User: The target is a DUF3592 domain-containing protein from Burkholderiales.

Target sequence: MCLTVGASLVPLFVKPATTPCAYFSTPVRFIRIDSVPVESRRKTYRFPVVEYSYTVSGKQYTSKRMFCRDSNTVSVDWSKVERFFDDARGGTVVVAWVRPSSPESACISPDIEFSYSVMSNTSTQCRAN

Starting minibinder sequence: MDELSEEIREMAKEEGTDDLLDLQVMALAALDYGMVSEEQEKNAEKIKELLKKDMDIAKEVIKKYPNKSVDQKAGILIKIALEKVKNQ

The predicted pose of the binder on its target:
Amino acid sequence: MCLTVGASLVPLFVKPATTPCAYFSTPVRFIRIDSVPVESRRKTYRFPVVEYSYTVSGKQYTSKRMFCRDSNTVSVDWSKVERFFDDARGGTVVVAWVRPSSPESACISPDIEFSYSVMSNTSTQCRAN
Amino acid sequence: MDELSEEIREMAKEEGTDDLLDLQVMALAALDYGMVSEEQEKNAEKIKELLKKDMDIAKEVIKKYPNKSVDQKAGILIKIALEKVKNQ
């Protein structure tokens, strides 16, 4: 009996055809979309803030993480940030990317340029990376 | 404690003190507001504590990358700080 761990049937309805997904997409509901001042001695910088909720396997999570991967930079292009904010506030259904092994740690942008994907009416999407 | 007086003394010794403060503030903001990777997020409190105690990391980043923006330097600083936290 020791090899019957396949009794968990949850993934039977979501089977990748070739390789396991590293990430699945899920629609988010934004809790906070904001621009906060970050002040130093001589300068005030603007800093984007997001917070959102999403559901994985019937459980609700929250996250404030924007970027899915490490980079050598924290780049803030405000034309791209403002476009993202306008779409999100305007009701565009943005997706977060979720690793099945760490559902509490979602992210929205696969790059550092505030790129985002929107939810298709027909499917949850799958990414290898 | 004399932590504030040590901080003032360190700042008074620094040429380019405003660049150092800008870099530190930006890195702390990125950690507080989630503009970091998953692993950086999990270690965010340790990274912040290290950056507050040890300003030599930030000084080194300023020296090594003089032409990068404060945003870019903050990302590099957080990556270096994560490495140090992981090796403790």

Model: Every binding verdict here is computed from a predicted structure of the interface, with nothing measured.

User: In your opinion, does Gly75→Thr push the binder's affinity up or down?

Model: Neither direction, the prediction suggests, so the starting design remains the parent, the best design so far. Gly75, in binder helix 5, only grazes the target loop from Ser71 to Val74. Threonine hydrogen-bonds to the backbone of target Ser71 and Asn72, but backbone bonds to target Met66 and Val74 disappear elsewhere, which may cancel the benefit.

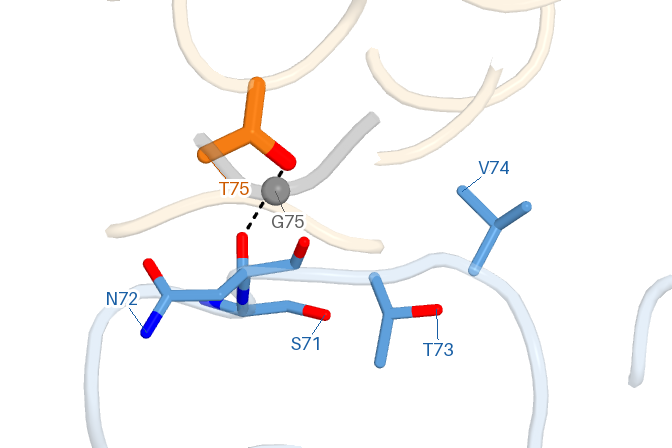
Gly75→Thr beside target Ser71 to Val74, with the old residue gray, the new one orange and target residues blue. These views use one predicted model apiece and draw its polar contacts as dashes; the discussion ignores those that don't recur across predictions.

User: Predict the consequence of Gly34→Lys/Met35→Glu for target engagement.

Model: Probably weaker engagement. In the parent's loop after helix 2, Gly34 forms a backbone hydrogen bond with target Met66, and Met35 nestles against target Phe47, Pro48, Met66, Phe67 and Phe114. Two charged side chains plausibly suit this greasy patch poorly, but the candidate cannot be placed reliably, so its contacts are unknown.

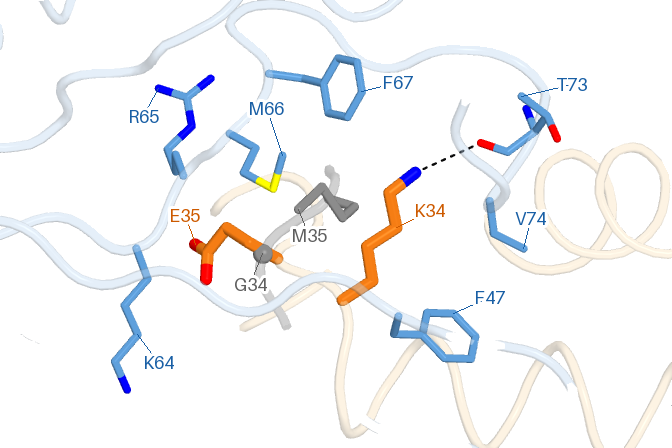
Gly34→Lys/Met35→Glu, with target residues including Phe47, Met66 and Phe67.

User: Label the Ile76→Ser candidate as gain, loss or neutral for binding.

Model: Neutral, as modelled. This helix 5 position only brushes target Asn72 with either side chain, so there seems to be little at stake. The parent stays.

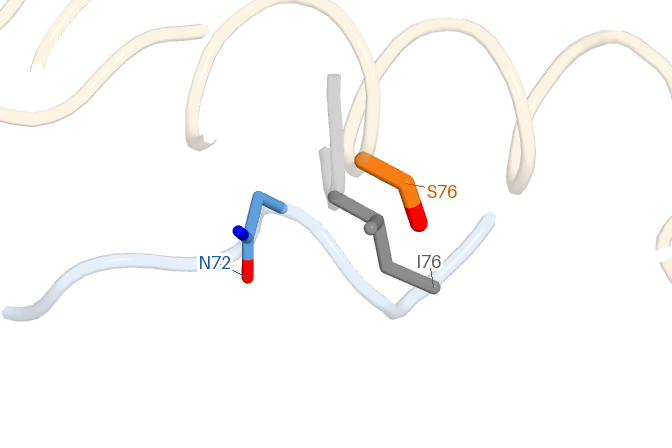
Ile76→Ser near target Asn72.

User: Is complex formation favoured or disfavoured by Gly34→Asp?

Model: Disfavoured, according to the prediction. No dependable bound structure emerges, leaving the fate of the backbone bond to target Met66 uncertain. Glycine adopts backbone angles that other residues find costly, and both candidates that replace it fare worse, so this binder loop may need its flexibility or small size.

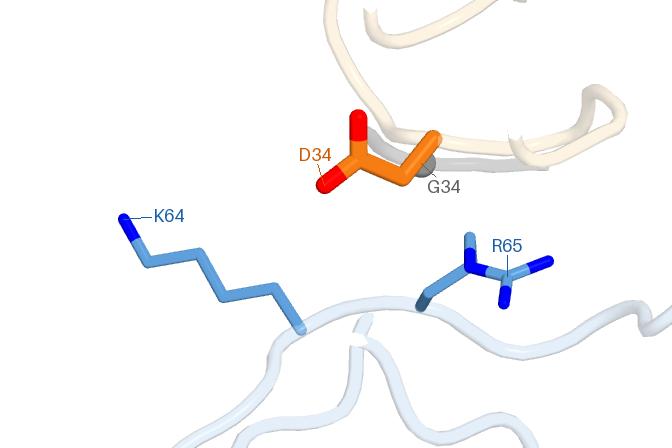
Gly34→Asp near target Lys64 and Arg65.

User: Would you expect Asp71→Glu to move affinity up or down?

Model: Neither way, by the computed result. This helix 5 residue keeps its charge and its backbone bond to target Val74. The longer side chain reaches target Ser75, and binder Glu38 adds a hydrogen bond to target Ser105, but the parent holds its place.

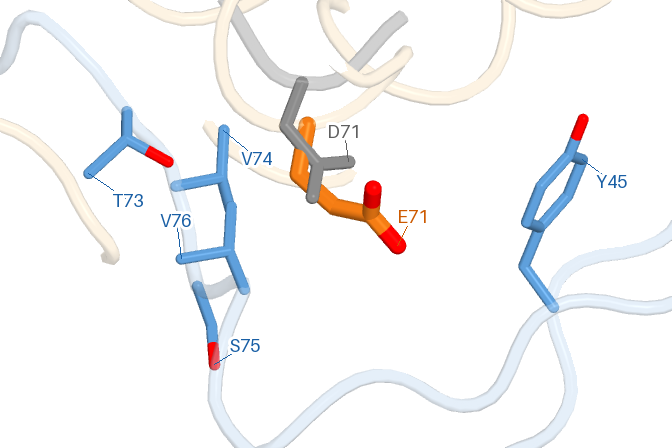
Asp71→Glu with target Tyr45 and Thr73 to Val76.

User: What does Ser37→Asn/Glu41→Tyr do to target engagement?

Model: Stronger engagement is predicted, and this candidate becomes the parent. In binder helix 3, Glu41 gives up a salt bridge to target Arg65, while tyrosine lies against target Lys64, Arg65 and Ser105 and hydrogen-bonds to the Lys64 backbone. An aromatic ring may suit the long hydrocarbon stems of those basic residues. In the binder loop, Asn37 preserves serine's hydrogen bond to target Asp70 and adds contact with target Arg69. The mutations arrive together, so neither earns sole credit.

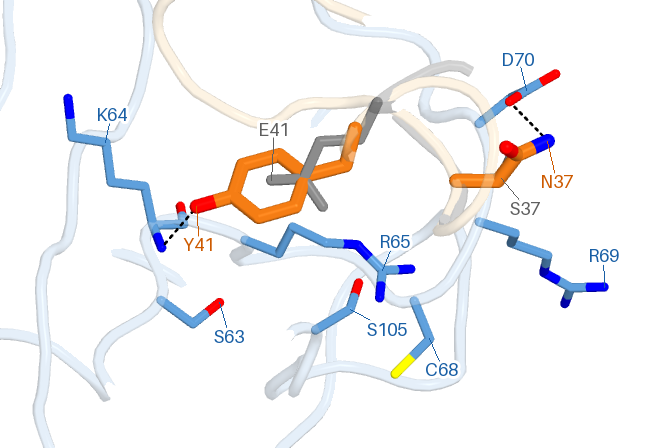
Ser37→Asn/Glu41→Tyr, with target residues including Lys64, Arg65, Arg69, Asp70 and Ser105.

User: Is Asn37→Ser/Asp71→Glu a gain, a loss or neutral for binding?

Model: A large predicted loss. Binder Ser37 still bonds to target Asp70 but lacks the contact with target Arg69. Binder Glu71 trades aspartate's hydrogen bonds to target Thr73 for contacts with target Val74 and Ser75. Asp71→Glu alone is neutral in the starting design, which casts suspicion on removing Asn37, although position 71 may matter more in this parent.

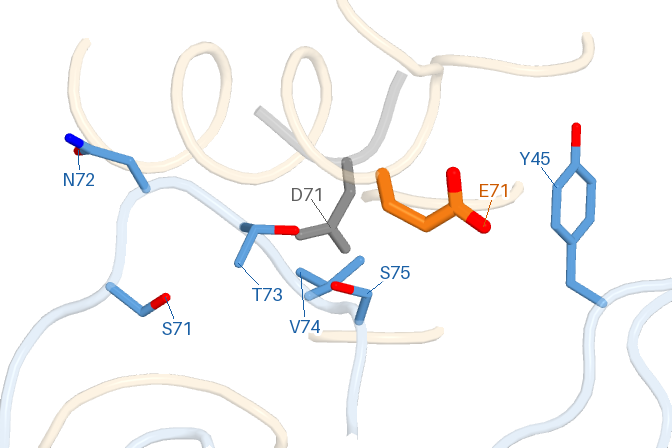
Asp71→Glu with target Tyr45 and Ser71 to Ser75.

User: Does Asp22→Gln/Tyr41→Glu favour or disfavour the complex?

Model: It strongly disfavours it in the model. Binder Glu41 recovers the salt bridge to target Arg65 but gives up tyrosine's packing and hydrogen bond at target Lys64. In binder helix 2, Gln22 keeps a hydrogen bond to target Ser40 and adds one to target Tyr45, yet removes a negative charge near target Arg42. Either mutation could be responsible.

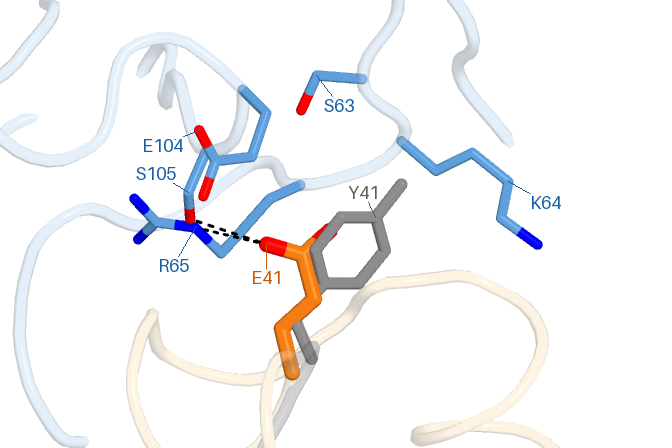
Tyr41→Glu with target Ser63 to Arg65, Glu104 and Ser105.

User: What is your view of Val25→Ile/Met35→Leu: affinity up or down?

Model: Up, as predicted, and both mutations carry forward. Val25 in binder helix 2 hardly reaches the target, whereas isoleucine, one carbon larger, rests against target Ser40 and Phe47. Binder Leu35 keeps the loop's hydrophobic contact with target Pro48 and Phe67, though it lets go of Phe47 and Thr73. The backbones of binder Ala12 and Gly16 also gain hydrogen bonds to target Arg41. The pair may simply fit this surface more closely.

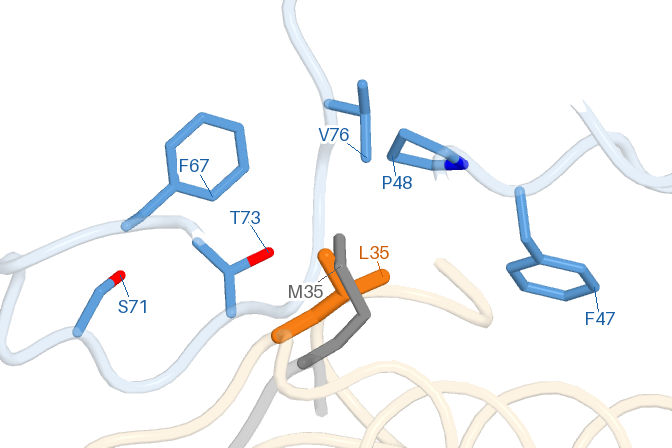
Met35→Leu, with target residues including Phe47, Pro48 and Phe67.

User: Predict how Val36→Pro/Lys79→Asn affects engagement.

Model: Probably much weaker engagement. The local contacts do not explain it: binder loop residue 36 still skims target Arg65 and Phe67, and residue 79 in helix 5 still hydrogen-bonds to target Asn72. Farther away, binder Ala12 and Gly16 lose their bonds to target Arg41. Proline might strain the loop and shift the binder, but its effect is not isolated.

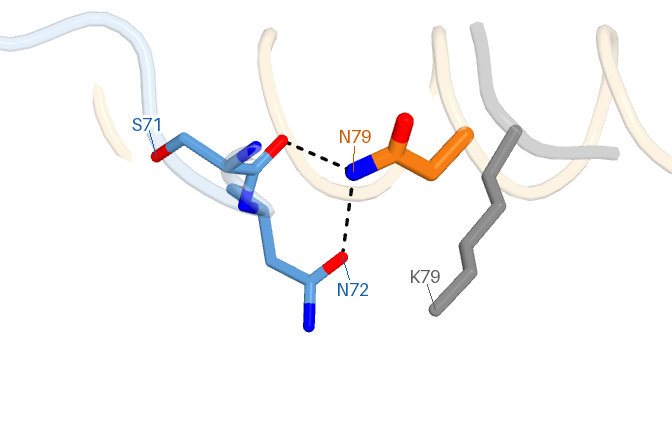
Lys79→Asn beside target Ser71 and Asn72.

User: How would you label Ile8→Leu/Tyr41→Glu: gain, loss or neutral?

Model: A loss in predicted binding. Ile8 in binder helix 1 touches target Val38, while leucine finds no lasting contact. Binder Glu41 again forms a salt bridge with target Arg65 at the expense of tyrosine's hold on target Lys64. Both candidates that remove Tyr41 fall behind, which suggests the ring is useful, although each carries a second mutation.

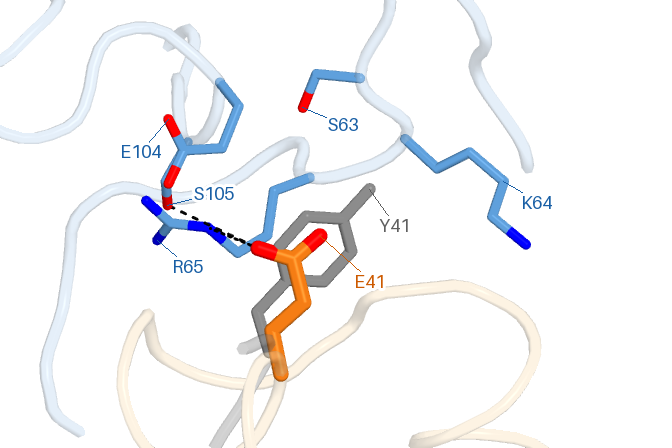
Tyr41→Glu, with target residues including Lys64, Arg65 and Ser105.

User: Is complex formation favoured or disfavoured by Ala29→Gly?

Model: Favoured, in the prediction, making this the new parent. Alanine in binder helix 2 presses against target Phe47, which glycine scarcely touches. Meanwhile, binder Ile25 gains contact with target Val38 and Tyr45, and binder Leu4 also reaches Val38. Glycine usually destabilises a helix, but removing the methyl group here may let neighbouring side chains settle closer to the target strands.

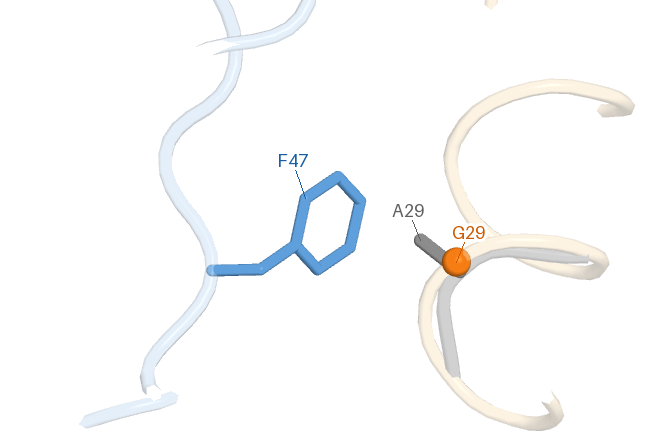
Ala29→Gly next to target Phe47.

User: Does Met1→Tyr/Gly75→Ser push affinity up or down?

Model: Predicted affinity hardly moves, and the parent stays. The binder's first residue makes no persistent target contact in either form. Binder Ser75 adds hydrogen bonds to the backbone of target Asn72 and Thr73, which glycine only brushes. As with threonine here, the new bonds may merely replace bonds to water.

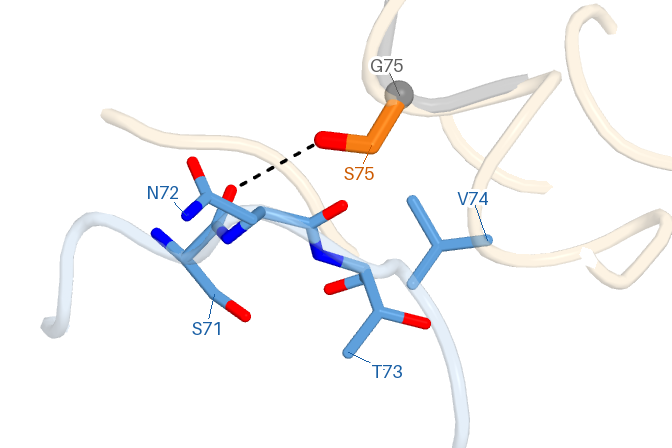
Gly75→Ser alongside target Ser71 to Val74.

User: What consequence do you predict for engagement with Ile8→Met/Asp22→Gln?

Model: Probably far weaker engagement. In this parent, Asp22 hydrogen-bonds to target Ser40 and Tyr45 and forms a salt bridge with target Arg42. Glutamine retains only packing against Tyr45, and binder Asp19 loses its own bridge to Arg42. Binder Met8 gives up just a faint touch on target Val38 and Glu39, so the disrupted polar network looks the likelier cause.

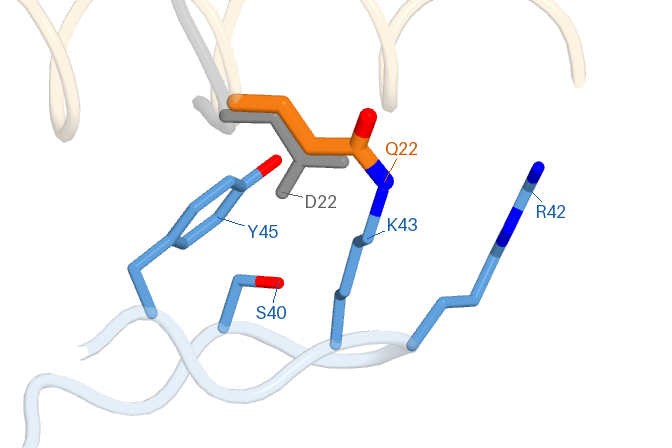
Asp22→Gln with target Ser40, Arg42, Lys43 and Tyr45.

User: Classify Ala30→Arg/Ile78→Glu as gain, loss or neutral.

Model: Neutral by prediction, so neither mutation is kept. Ala30 in binder helix 2 sits against target Val74, whereas arginine only skirts target Phe47, Ser71 and Thr73. In binder helix 5, Glu78 loses isoleucine's marginal contact with Val74. The new charges may be tolerated because they stay at the rim of the interface.

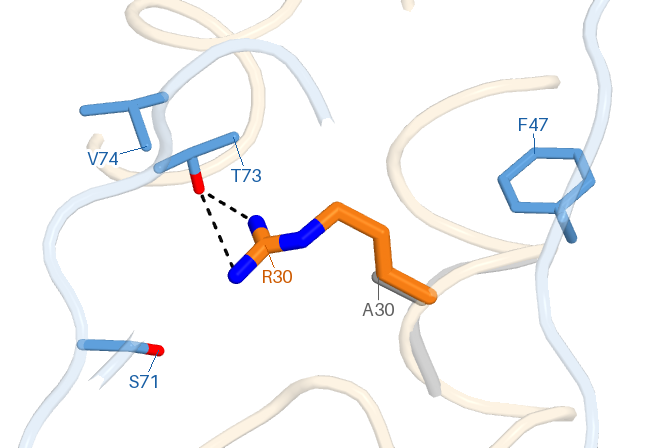
Ala30→Arg with target Phe47, Ser71, Thr73 and Val74.

User: Is the complex favoured or disfavoured by Val36→Gln/Gly75→Trp?

Model: Disfavoured, as computed. Binder Gln36, like valine, makes only glancing contact with target Arg65 and Phe67. Binder Trp75 lies against target Asn72 and Thr73 and bonds to the Asn72 backbone, so the contacts offer no clear explanation. Tryptophan may be too bulky where serine and threonine are tolerated, or the binder loop may prefer Val36.

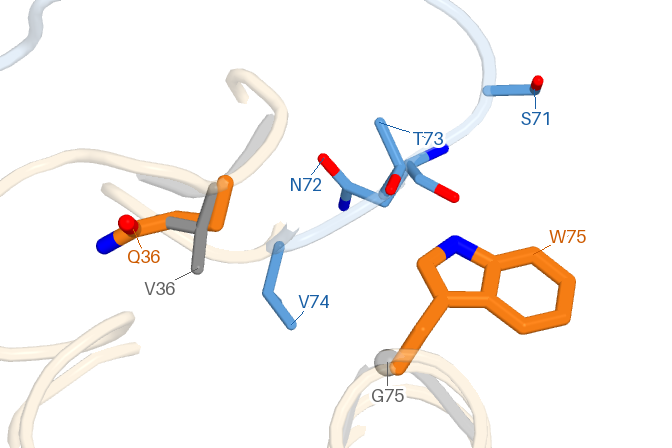
Val36→Gln/Gly75→Trp with target Ser71 to Val74.

User: Which way does Asp22→Leu/Ile25→Met move affinity?

Model: Sharply down, in the model. Binder Leu22 still touches target Ser40 and Tyr45, but its side chain cannot hydrogen-bond to them or pair with target Arg42. Binder Met25 keeps only target Val38, where isoleucine also covers Ser40, Tyr45 and Phe47. Binder Asp18 loses its salt bridge to target Arg41 too. Both polar pairing and shape fit along helix 2 appear to suffer.

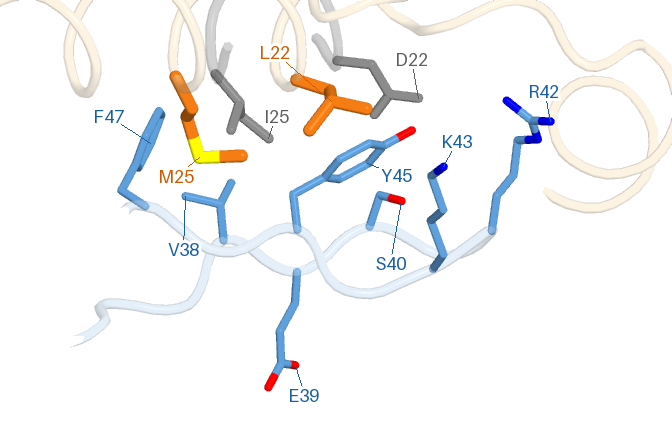
Asp22→Leu/Ile25→Met, with target residues including Val38, Ser40, Arg42, Tyr45 and Phe47.

User: Predict the effect of Arg9→Ile on target engagement.

Model: Probably stronger engagement, and this candidate becomes the parent. Neither side chain at this helix 1 position stays in contact with the target, so direct contacts do not explain the result. Elsewhere, binder Lys13 gains a backbone hydrogen bond to target Arg41, and binder Asn37 bonds to the backbone of target Ser71. A small shift in how the binder sits is one possible reason.

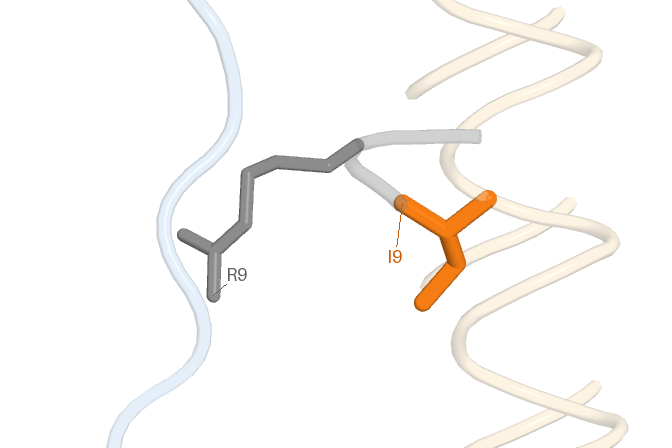
Arg9→Ile, with the old binder laid onto the new pose and no target residue close enough to draw.

User: Which design is best overall?

Model: The one carrying Arg9→Ile/Val25→Ile/Ala29→Gly/Met35→Leu/Ser37→Asn/Glu41→Tyr. Its predicted binding is far better than the starting design's, and its interface is modelled with confidence.

Final sequence: MDELSEEIIEMAKEEGTDDLLDLQIMALGALDYGLVNEEQYKNAEKIKELLKKDMDIAKEVIKKYPNKSVDQKAGILIKIALEKVKNQ

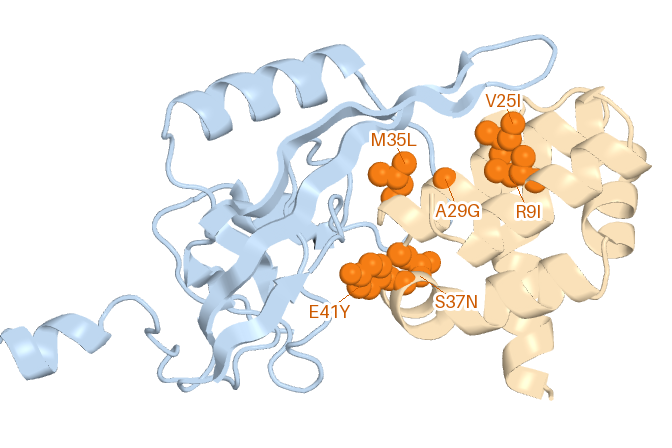
The whole final complex, with the target pale blue, the binder pale orange and side chains that differ from the start as orange spheres.

User: What does this target want from a binder?

Model: The predictions favour a hydrophobic centre with polar flanks. Binder Ile25, Met26 and Tyr33 cover the target strands around Phe47, with glycine at binder position 29 apparently leaving them room. In the binder loop, Gly34 bonds to the backbone of target Met66, and nonpolar Leu35 meets target Pro48 and Phe67. On one flank, the binder's acidic Asp18, Asp19 and Asp22 pair with target Arg41 and Arg42. On the other, the favoured binder has polar Asn37 beside target Asp70 and aromatic Tyr41 across target Lys64 and Arg65.

The predictions argue against putting a charged residue in place of binder Gly34. On the evidence of paired mutations, they also discourage a charge at binder position 35 and the replacement of binder Asp22, Val36, Asn37 or Tyr41. Extra hydrogen bonds from binder position 75 to the target loop around Asn72 bring no predicted advantage.